# Light-Chain and Heavy-Chain Substitutions in an Antibody Fv Against a DUF4404 Domain-Containing Protein

The target is a DUF4404 domain-containing protein from Pseudomonadota; the sequence shown may be only one of its domains.

Target sequence: MAKDLNELRAVLDKLDAMVKSMSEMDAEILDFVEAHYPDALNDQKVLQAFKNIGDAEDELQRQLSLLRSRLAANIPELNG

Starting antibody Fv, heavy then light variable domain, each numbered sequentially: VH: QVQLQESGPGLVAPSQSLSITCTVSGFSLTDEDWNWVRQPPGKGLEWLGMIESDGSTYYNSALKSRLSISKDNSKSQVFLKMNSLHTDDTARYYCAREEFYGLTYWGQGTTLTVSS VL: DIVLTQSPASLSASVGETVTITCRASGNHPIRFAWYQQKQGKSPQLLVYYAKVLYDGVPSRFSGSGSGTQYSLKINSLQPDDFGSYYCQHYYKNLATFGGGTKLEIK

Predicted complex (target, then binder):
């Protein structure tokens, strides 16, 4: 049904927006730490944690893009 | 002490293939991510691609069809291959170690000239 | 999809001046920025990563800033050794892109 496809598109768009905001939030964390607790940025474990979170965000975005592509291949109306 | 040393053929004719080796000393390849960057004479830096510690590879989309990156952990070497060379591929080629989304160690680079 | 527009392409300044180089990104990953210095005839060297964290050994007169689509490298009290080329870089999903570069020359 066309109504059901609009709901699916809305959920997919919401997931995209959530992943984008996660990327902005890790920058906000870094900004706060640099401004108020700069010595924490001398800790290699802290630096590695920012890298690990960024890599996880990239992987999530990649999987979401793959999901959209697979759904579009099986539900041609999704692009309409 | 960490050292990266690129070695390559120097001069290659158009349409032939390039093979450049980055030899790494001072730490293990198994836990590190490696990038290739080139710089044409008098011009800026152009990222070519990378290989992750697990062997996954990623390439500049404009060059992807001509590039191949690989490594040999037992020899501490990272390899760049580029096919179908053009004169525009004339550049200095660098290998670099990536850390925290930055290229923290660079080799001295090796020059490739593509000319008849 | 990430396009980096670095400006200015060239800049003349005197020792002791403060300069700012900017990099505009089309992407949405603000902490993925790095800055590099390349002196004539040498390999590039990392100055800044995570947009604002100084790499070990970089003098505190260098600073990175920015958020969203606009990033800057500021060099306070230029020294003779600071003249050369500067590049921004963005790294996203294991793909990197360099800005076009800024040549900083003695005035």
């Amino acid at each position: 049904m066309a109504k059901d496809l609009n709901e699916l598109r809305a959920v997919l768009d919401k997931l995209d927006a959530m992943v984008k905001s996660m990327s902005e939030m890790d920058a906000e964390i870094l900004d706060f730490v640099e401004a108020h607790y700069p010595d924490a940025l001398n800790d290699q474990k802290v630096l590695q944690a920012f890298k690990n979170i960024g890599d996880a965000e990239d992987e999530l975005q990649r999987q979401l893009s793959l999901l959209r592509s697979r759904l579009a291949a099986n539900i041609p109306e999704l692009n309409g | 002490q960490v050292q990266l040393q690129e070695s390559g053929p120097g001069l290659v004719a158009p349409s032939q293939s390039l093979s450049i080796t980055c030899t790494v000393s001072g730490f293990s390849l198994t836990d590190e991510d490696w990038n290739w960057v080139r710089q044409p004479p008098g011009k800026g830096l152009e990222w070519l691609g990378m290989i992750e510690s697990d062997g996954s590879t990623y390439y500049n989309s404009a060059l992807k069809s001509r590039l191949s990156i690989s490594k040999d952990n037992s020899k501490s070497q990272v390899f760049l291959k580029m096919n179908s060379l053009h004169t525009d591929d004339t550049a200095r080629y660098y290998c670099a170690r990536e850390e925290f989304y930055g290229l923290t160690y660079w080799g001295q680079g090796t020059t490739l000239t593509v000319s008849s | 999809d990430i396009v980096l527009t670095q400006s200015p392409a060239s800049l003349s300044a005197s020792v002791g001046e403060t300069v700012t180089i900017t990099c505009r990104a089309s992407g949405n990953h603000p902490i993925r920025f790095a800055w590099y210095q390349q002196k004539q005839g040498k390999s590039p060297q990392l100055l800044v990563y995570y947009a604002k964290v100084l790499y070990d050994g970089v003098p505190s007169r260098f600073s990175g800033s920015g958020s969203g689509t606009q990033y800057s490298l500021k060099i306070n009290s230029l020294q003779p050794d600071d003249f050369g080329s500067y590049y921004c870089q963005h790294y996203y999903k294991n793909l990197a892109t360099f800005g076009g570069g800024t040549k900083l020359e003695i005035k």

Every structure and every binding outcome here was computed by a structure prediction model; none was measured in an assay, and whether any of these designs really binds is unknown.

## Light-chain H29N + Y55E

This variant changed H29 in CDR-L1 and Y55 in CDR-L2, and computed binding went down. In the starting design, light-chain H29 made a hydrogen bond to target S23, while light-chain Y55 had no steady contact with the target. The model did not settle on a reliable pose for the variant, so the new contacts of N29 and E55 cannot be read. Asparagine is smaller than histidine and may have reached S23 less well, but the pair was tested together and neither substitution can be blamed alone. The starting design remained the running best.

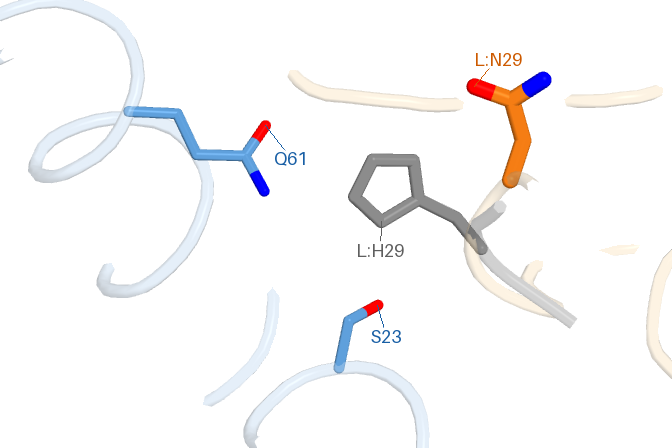
Light-chain H29N, with the old side chain in gray, the new one in orange and target residues S23 and Q61 in blue; the variant is laid onto the earlier design's pose. In every panel, a dashed line is a polar contact in that particular model; the discussion ignores those that don't recur across predictions.

## Light-chain Y49F + K52L

Here a framework tyrosine lost its hydroxyl and a CDR-L2 lysine became leucine. Computed binding went up. Light-chain Y49 had packed on target L47, and F49 kept that contact. The larger change was at position 52: K52 had formed a salt bridge with target D31 and packed on E34, whereas L52 gave up the charge pairing and packed on L30, D31 and E34. A plausible reading is that nonpolar contact with L30 was worth more than the lost salt bridge, although the two substitutions were not separated. Both were carried forward in the new running best.

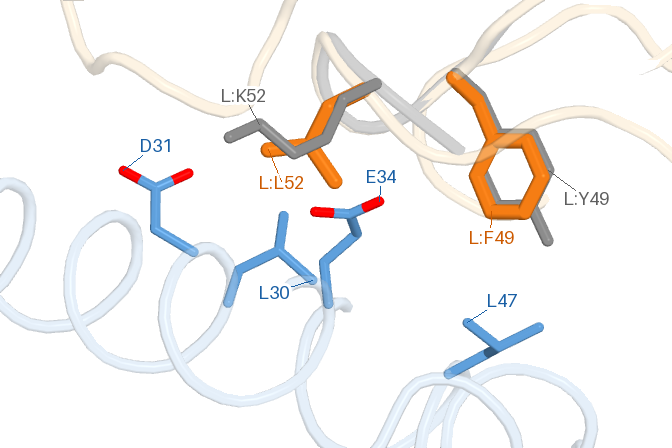
Light-chain K52L and Y49F beside target residues L30, D31, E34 and L47.

## Light-chain H29N + A51K

H29N returned, now paired with a lysine at position 51 of CDR-L2, and computed binding fell sharply. In the running best, light-chain H29 made only marginal contact with target S23 and Q61, and A51 had no steady contact. No dependable pose emerged for the variant, so the contacts do not explain the size of the fall. Both substitutions were dropped, with their separate effects unresolved.

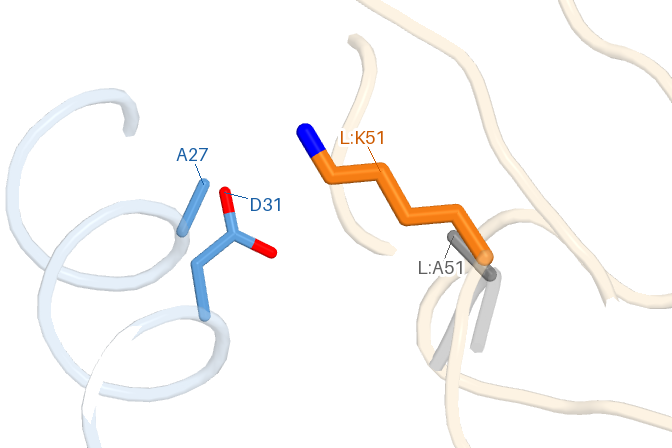
Light-chain A51K near target residues A27 and D31, with the variant laid onto the earlier design's pose.

## Light-chain H29N + F49Y

This variant combined H29N with a return to the original tyrosine at framework position 49. Again computed binding dropped by a large margin. Light-chain F49 had packed on target L47, and H29 had only grazed S23 and Q61. The variant's own contacts are uncertain because its predicted pose was not reliable. Tyrosine's added hydroxyl might have suited the nonpolar L47 less well than phenylalanine, but H29N was present too and the cause stays open. The running best was unchanged.

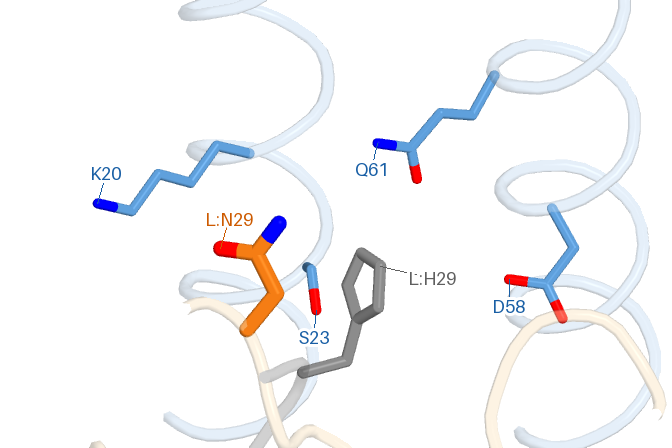
Light-chain H29N near target residues K20, S23, D58 and Q61, with the variant laid onto the earlier design's pose.

## Light-chain A51K + K93L

A51K was tried again in CDR-L2, this time with a lysine-to-leucine substitution in CDR-L3. Computed binding went up. Light-chain K51 formed a salt bridge with target D31, where A51 had made no steady contact. At position 93, the backbone hydrogen bond to target D58 survived the substitution, as did packing on D58, though packing on Q61 was lost. Elsewhere, heavy-chain D33 and E98 lost their salt bridges with target K51, and light-chain Y50 lost its packing on L30. The new K51–D31 charge pair may have helped offset those losses, but the pair does not show which substitution mattered more. Both joined the running best.

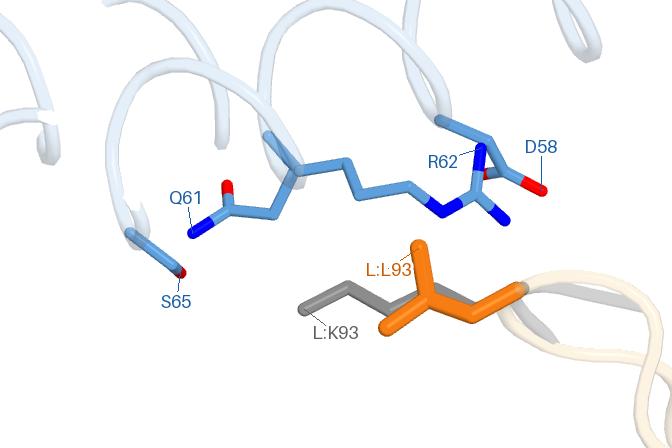
Light-chain K93L near target residues D58, Q61, R62 and S65.

## Heavy-chain G102A + light-chain H29N

H29N appeared once more, joined by a small substitution in CDR-H3, and computed binding went up. Neither heavy-chain G102 nor its replacement, A102, made a steady contact with the target. Light-chain N29 touched target S23 only lightly, much as H29 had. The backbone hydrogen bond from light-chain L93 to target D58 disappeared. Nothing in these contacts accounts for the gain. H29N had been part of three weaker variants, so its effect seems to depend on what accompanies it. Both substitutions were kept.

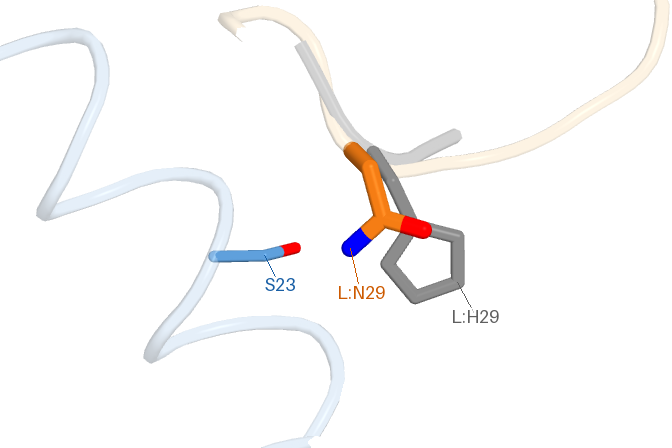
Light-chain H29N beside target residue S23.

## Heavy-chain Y101E + light-chain L93K

This variant placed an acid in CDR-H3 and restored lysine in CDR-L3. The result was a steep drop in computed binding. The side chain of heavy-chain Y101 had formed hydrogen bonds to the backbone of target K51 and D55 and to the D55 side chain, while its ring packed on K51 and G54. Light-chain L93 had packed on target D58 and Q61. The model gave no trustworthy pose for the variant. Glutamate lacks tyrosine's aromatic ring and would bring negative charge close to D55, a likely source of repulsion, though L93K may have contributed. The running best stood.

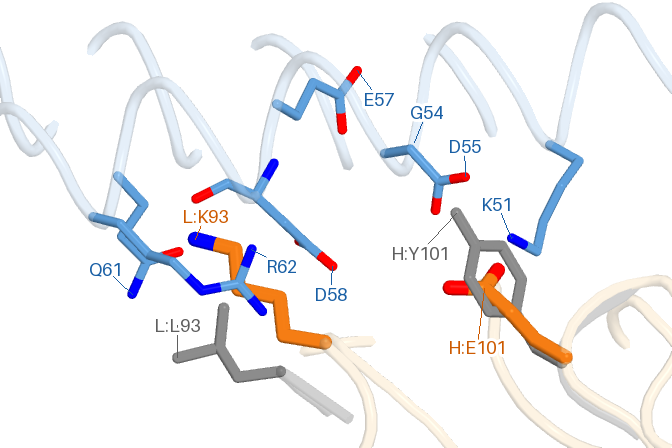
Heavy-chain Y101E and light-chain L93K near target residues K51, G54, D55, E57, D58, Q61 and R62, with the variant laid onto the earlier design's pose.

## Light-chain N29K + Y50R

Two positively charged residues entered the light chain, one in CDR-L1 and one in CDR-L2, and computed binding went down heavily. Light-chain N29 had barely met target S23. Y50 did far more: its side chain formed hydrogen bonds to the backbone of target L47 and K51, and its ring packed on L47 and F50. The variant's pose was too uncertain to show what replaced them. Arginine offers no aromatic ring for that nonpolar patch and would add positive charge near K51, which may explain part of the fall. Neither substitution was carried forward.

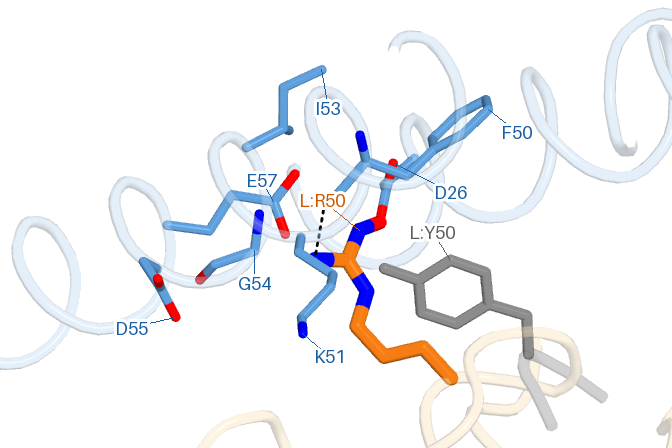
Light-chain Y50R near target residues D26, F50, K51, I53, G54, D55 and E57.

## Light-chain Y55E + N94G

Y55E was tested again in CDR-L2, together with removal of the side chain at position 94 in CDR-L3. Computed binding stayed about the same. Neither light-chain Y55 nor E55 made a steady contact with the target. Light-chain N94 had formed a hydrogen bond to target R62, and G94 only brushed against it, but heavy-chain Y58 gained a hydrogen bond to the same residue. That exchange may have balanced the loss. With no gain to keep, the running best retained Y55 and N94.

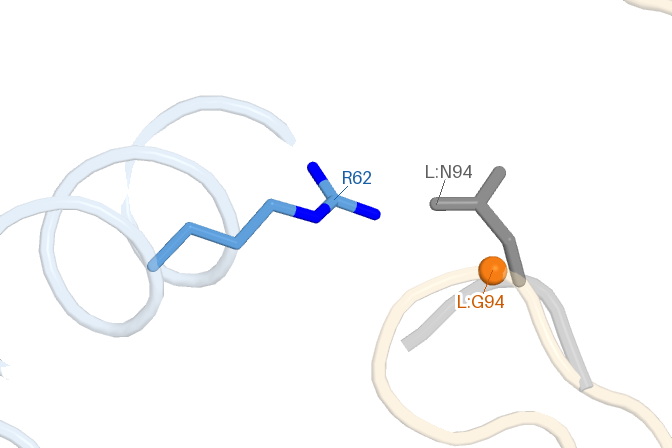
Light-chain N94G beside target residue R62.

## Light-chain Y50E + L93E

This variant put glutamate at two light-chain positions, in CDR-L2 and CDR-L3, and computed binding plunged. Y50 had supplied its hydrogen bonds to the backbone of target L47 and K51 along with packing on L47 and F50; L93 had packed on D58 and Q61. No firm pose was predicted for the variant. A charged, non-aromatic side chain is a poor match for L47 and F50, and a second glutamate near D58 would be expected to add repulsion. The two effects cannot be separated. Both substitutions were dropped.

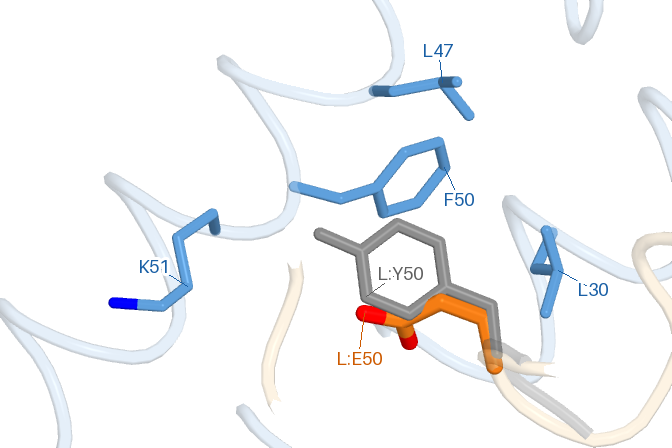
Light-chain Y50E near target residues L30, L47, F50 and K51, with the variant laid onto the earlier design's pose.

## Heavy-chain T104D + light-chain F33L + N94G

N94G returned with one substitution in CDR-H3 and another in CDR-L1, and computed binding went up. Heavy-chain position 104 and light-chain position 33 had no steady target contact before or after the change. As before, G94 lost the hydrogen bond to target R62 and heavy-chain Y58 took one up, now also packing on R62. Heavy-chain F100 gained packing on K51. These added aromatic contacts may have contributed, but a similar handover at R62 had earlier left computed binding unchanged, so N94G alone is not a sufficient explanation. All three substitutions entered the running best.

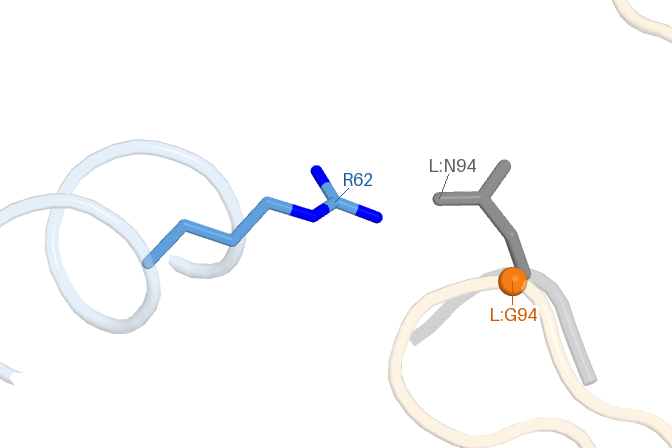
Light-chain N94G beside target residue R62.

## Light-chain Y50I + G94Y

A nonpolar but non-aromatic residue now took position 50 in CDR-L2, while CDR-L3 gained a bulky tyrosine at position 94. Computed binding fell by a wide margin. Light-chain I50 packed on target L30 and L47, but Y50's hydrogen bonds to the backbone of L47 and K51 were gone, as was its packing on F50. Light-chain Y94 made only slight contact with D58 and E59, and heavy-chain Y58 lost both its hydrogen bond to R62 and its packing there. Heavy-chain F100 gained packing on Q44. Isoleucine cannot form tyrosine's side-chain hydrogen bonds, which probably cost something, but G94Y was a second possible cause. The running best kept Y50 and G94.

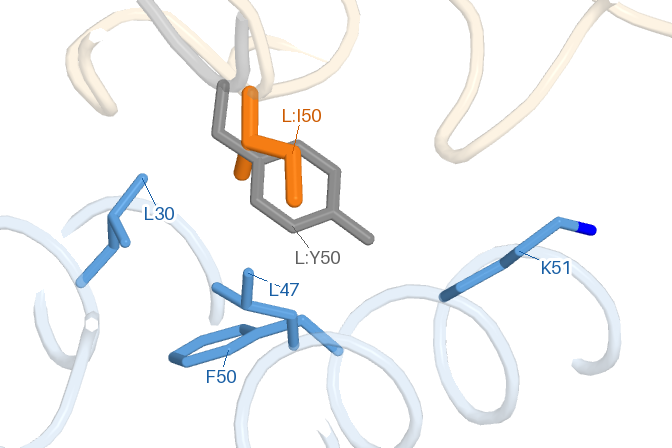
Light-chain Y50I near target residues L30, L47, F50 and K51.

## Light-chain I31L + L52K

This variant exchanged one nonpolar residue for another in CDR-L1 and restored the original lysine at position 52 in CDR-L2. Computed binding went down. Light-chain L31 kept I31's packing on target D26, A27, L30 and F50. K52 still packed on L30 and E34 and added salt bridges with D31 and E34. Light-chain N28 also gained contacts with E24, and N29 a hydrogen bond to S23, while K51 lost its packing on L30. On contacts alone the variant looked richer, so they do not explain the decline. Both substitutions were set aside.

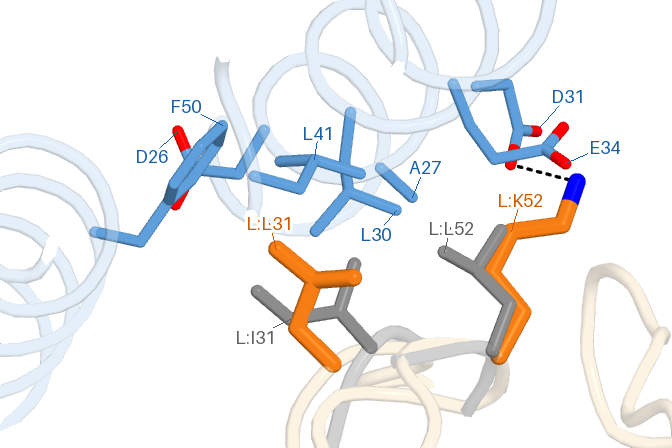
Light-chain I31L and L52K near target residues D26, A27, L30, D31, E34, L41 and F50.

## Light-chain R32T + L52H

Threonine replaced a CDR-L1 arginine and histidine replaced the CDR-L2 leucine; computed binding collapsed. Light-chain R32 had paired its charge with target D58, made a side-chain hydrogen bond to the backbone of G54 and packed on G54. L52 had packed on L30 and E34. The variant's pose was not predicted with confidence. Threonine is short and uncharged, so it could not replace the salt bridge, and histidine is more polar than leucine beside L30. Either change could have mattered. The running best was retained.

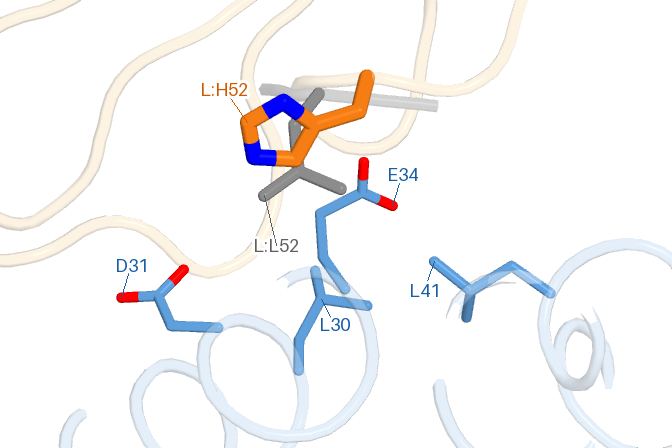
Light-chain L52H near target residues L30, D31, E34 and L41.

## Light-chain R32F + Y92D

The same arginine became phenylalanine, while a CDR-L3 tyrosine became aspartate, and computed binding again went down greatly. Light-chain R32 had made the contacts with D58 and G54 already described, and Y92 had formed a hydrogen bond to target Q61. The predicted pose was again unreliable. Phenylalanine has size but no charge to pair with D58, a probable loss, while D92 added negative charge to a side of the interface already near target acids. Their shares cannot be divided, and neither was kept.

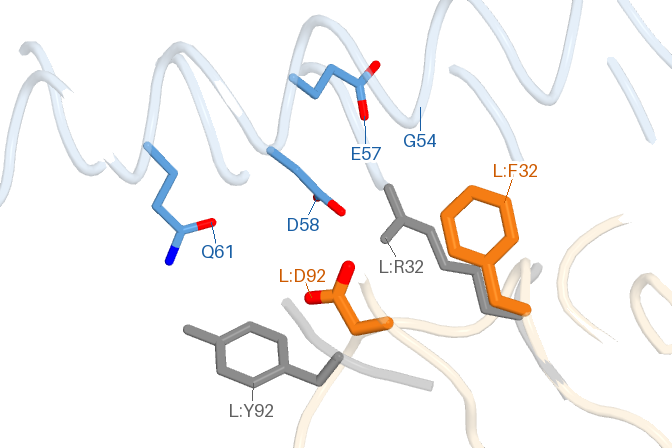
Light-chain R32F and Y92D near target residues G54, E57, D58 and Q61, with the variant laid onto the earlier design's pose.

## The overall best design

The best design was the one that emerged from heavy-chain T104D + light-chain F33L + N94G. Relative to the start, it carried heavy-chain G102A and T104D with light-chain H29N, F33L, Y49F, A51K, K52L, K93L and N94G. Its computed binding was far above that of the starting design.

Final design, heavy then light variable domain: VH: QVQLQESGPGLVAPSQSLSITCTVSGFSLTDEDWNWVRQPPGKGLEWLGMIESDGSTYYNSALKSRLSISKDNSKSQVFLKMNSLHTDDTARYYCAREEFYALDYWGQGTTLTVSS VL: DIVLTQSPASLSASVGETVTITCRASGNNPIRLAWYQQKQGKSPQLLVFYKLVLYDGVPSRFSGSGSGTQYSLKINSLQPDDFGSYYCQHYYLGLATFGGGTKLEIK

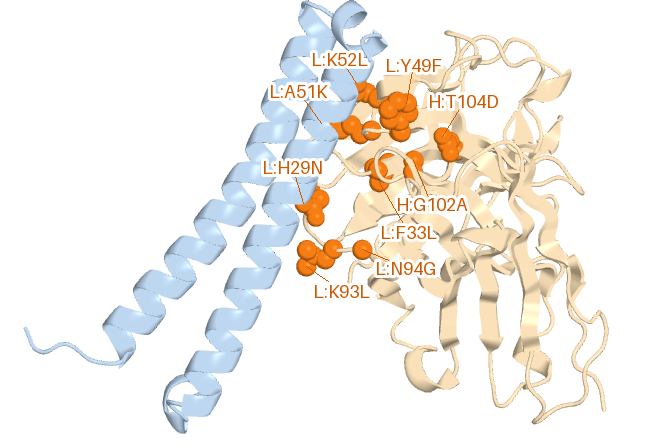
The whole final complex, with the target in pale blue, the binder in pale orange and the side chains that differ from the start shown as orange spheres.

## What this target wants from a binder

The predictions favored a binder that set aromatic and nonpolar side chains against target L30, L47 and F50, and placed positive charge only where it met a target acid. Light-chain Y50 was the clearest case: arginine, glutamate and isoleucine each accompanied a large fall, which favors a side chain that is both aromatic and able to hydrogen bond. Nearby, phenylalanine at light-chain 49 and leucine at 52 belonged to an improving pair, and later variants that reversed or replaced either one did worse, always with a second substitution present. A salt bridge at position 52 was no guarantee of a gain.

Charge appeared useful at light-chain R32, facing D58, where threonine and phenylalanine both coincided with large losses, and perhaps at K51, facing D31. At light-chain 93, leucine came in with a gain, while lysine and glutamate appeared in much weaker variants. Heavy-chain Y101 combined ring packing with hydrogen bonds around K51, G54 and D55, and the one variant with glutamate there fared badly. Heavy-chain F100 and Y58 and light-chain P30 also lay on the target in the final model, but they were never substituted, so their importance is untested.

The predictions advise against adding acids near D55 and D58, and against trading away Y50 or R32. Glycine at light-chain 94 was acceptable when heavy-chain Y58 could take over at R62; the bulky tyrosine there came with a loss. Position 29 remains ambiguous, since asparagine appeared in both weaker and stronger variants. Because every variant combined substitutions, these lessons are best treated as hypotheses to test one residue at a time.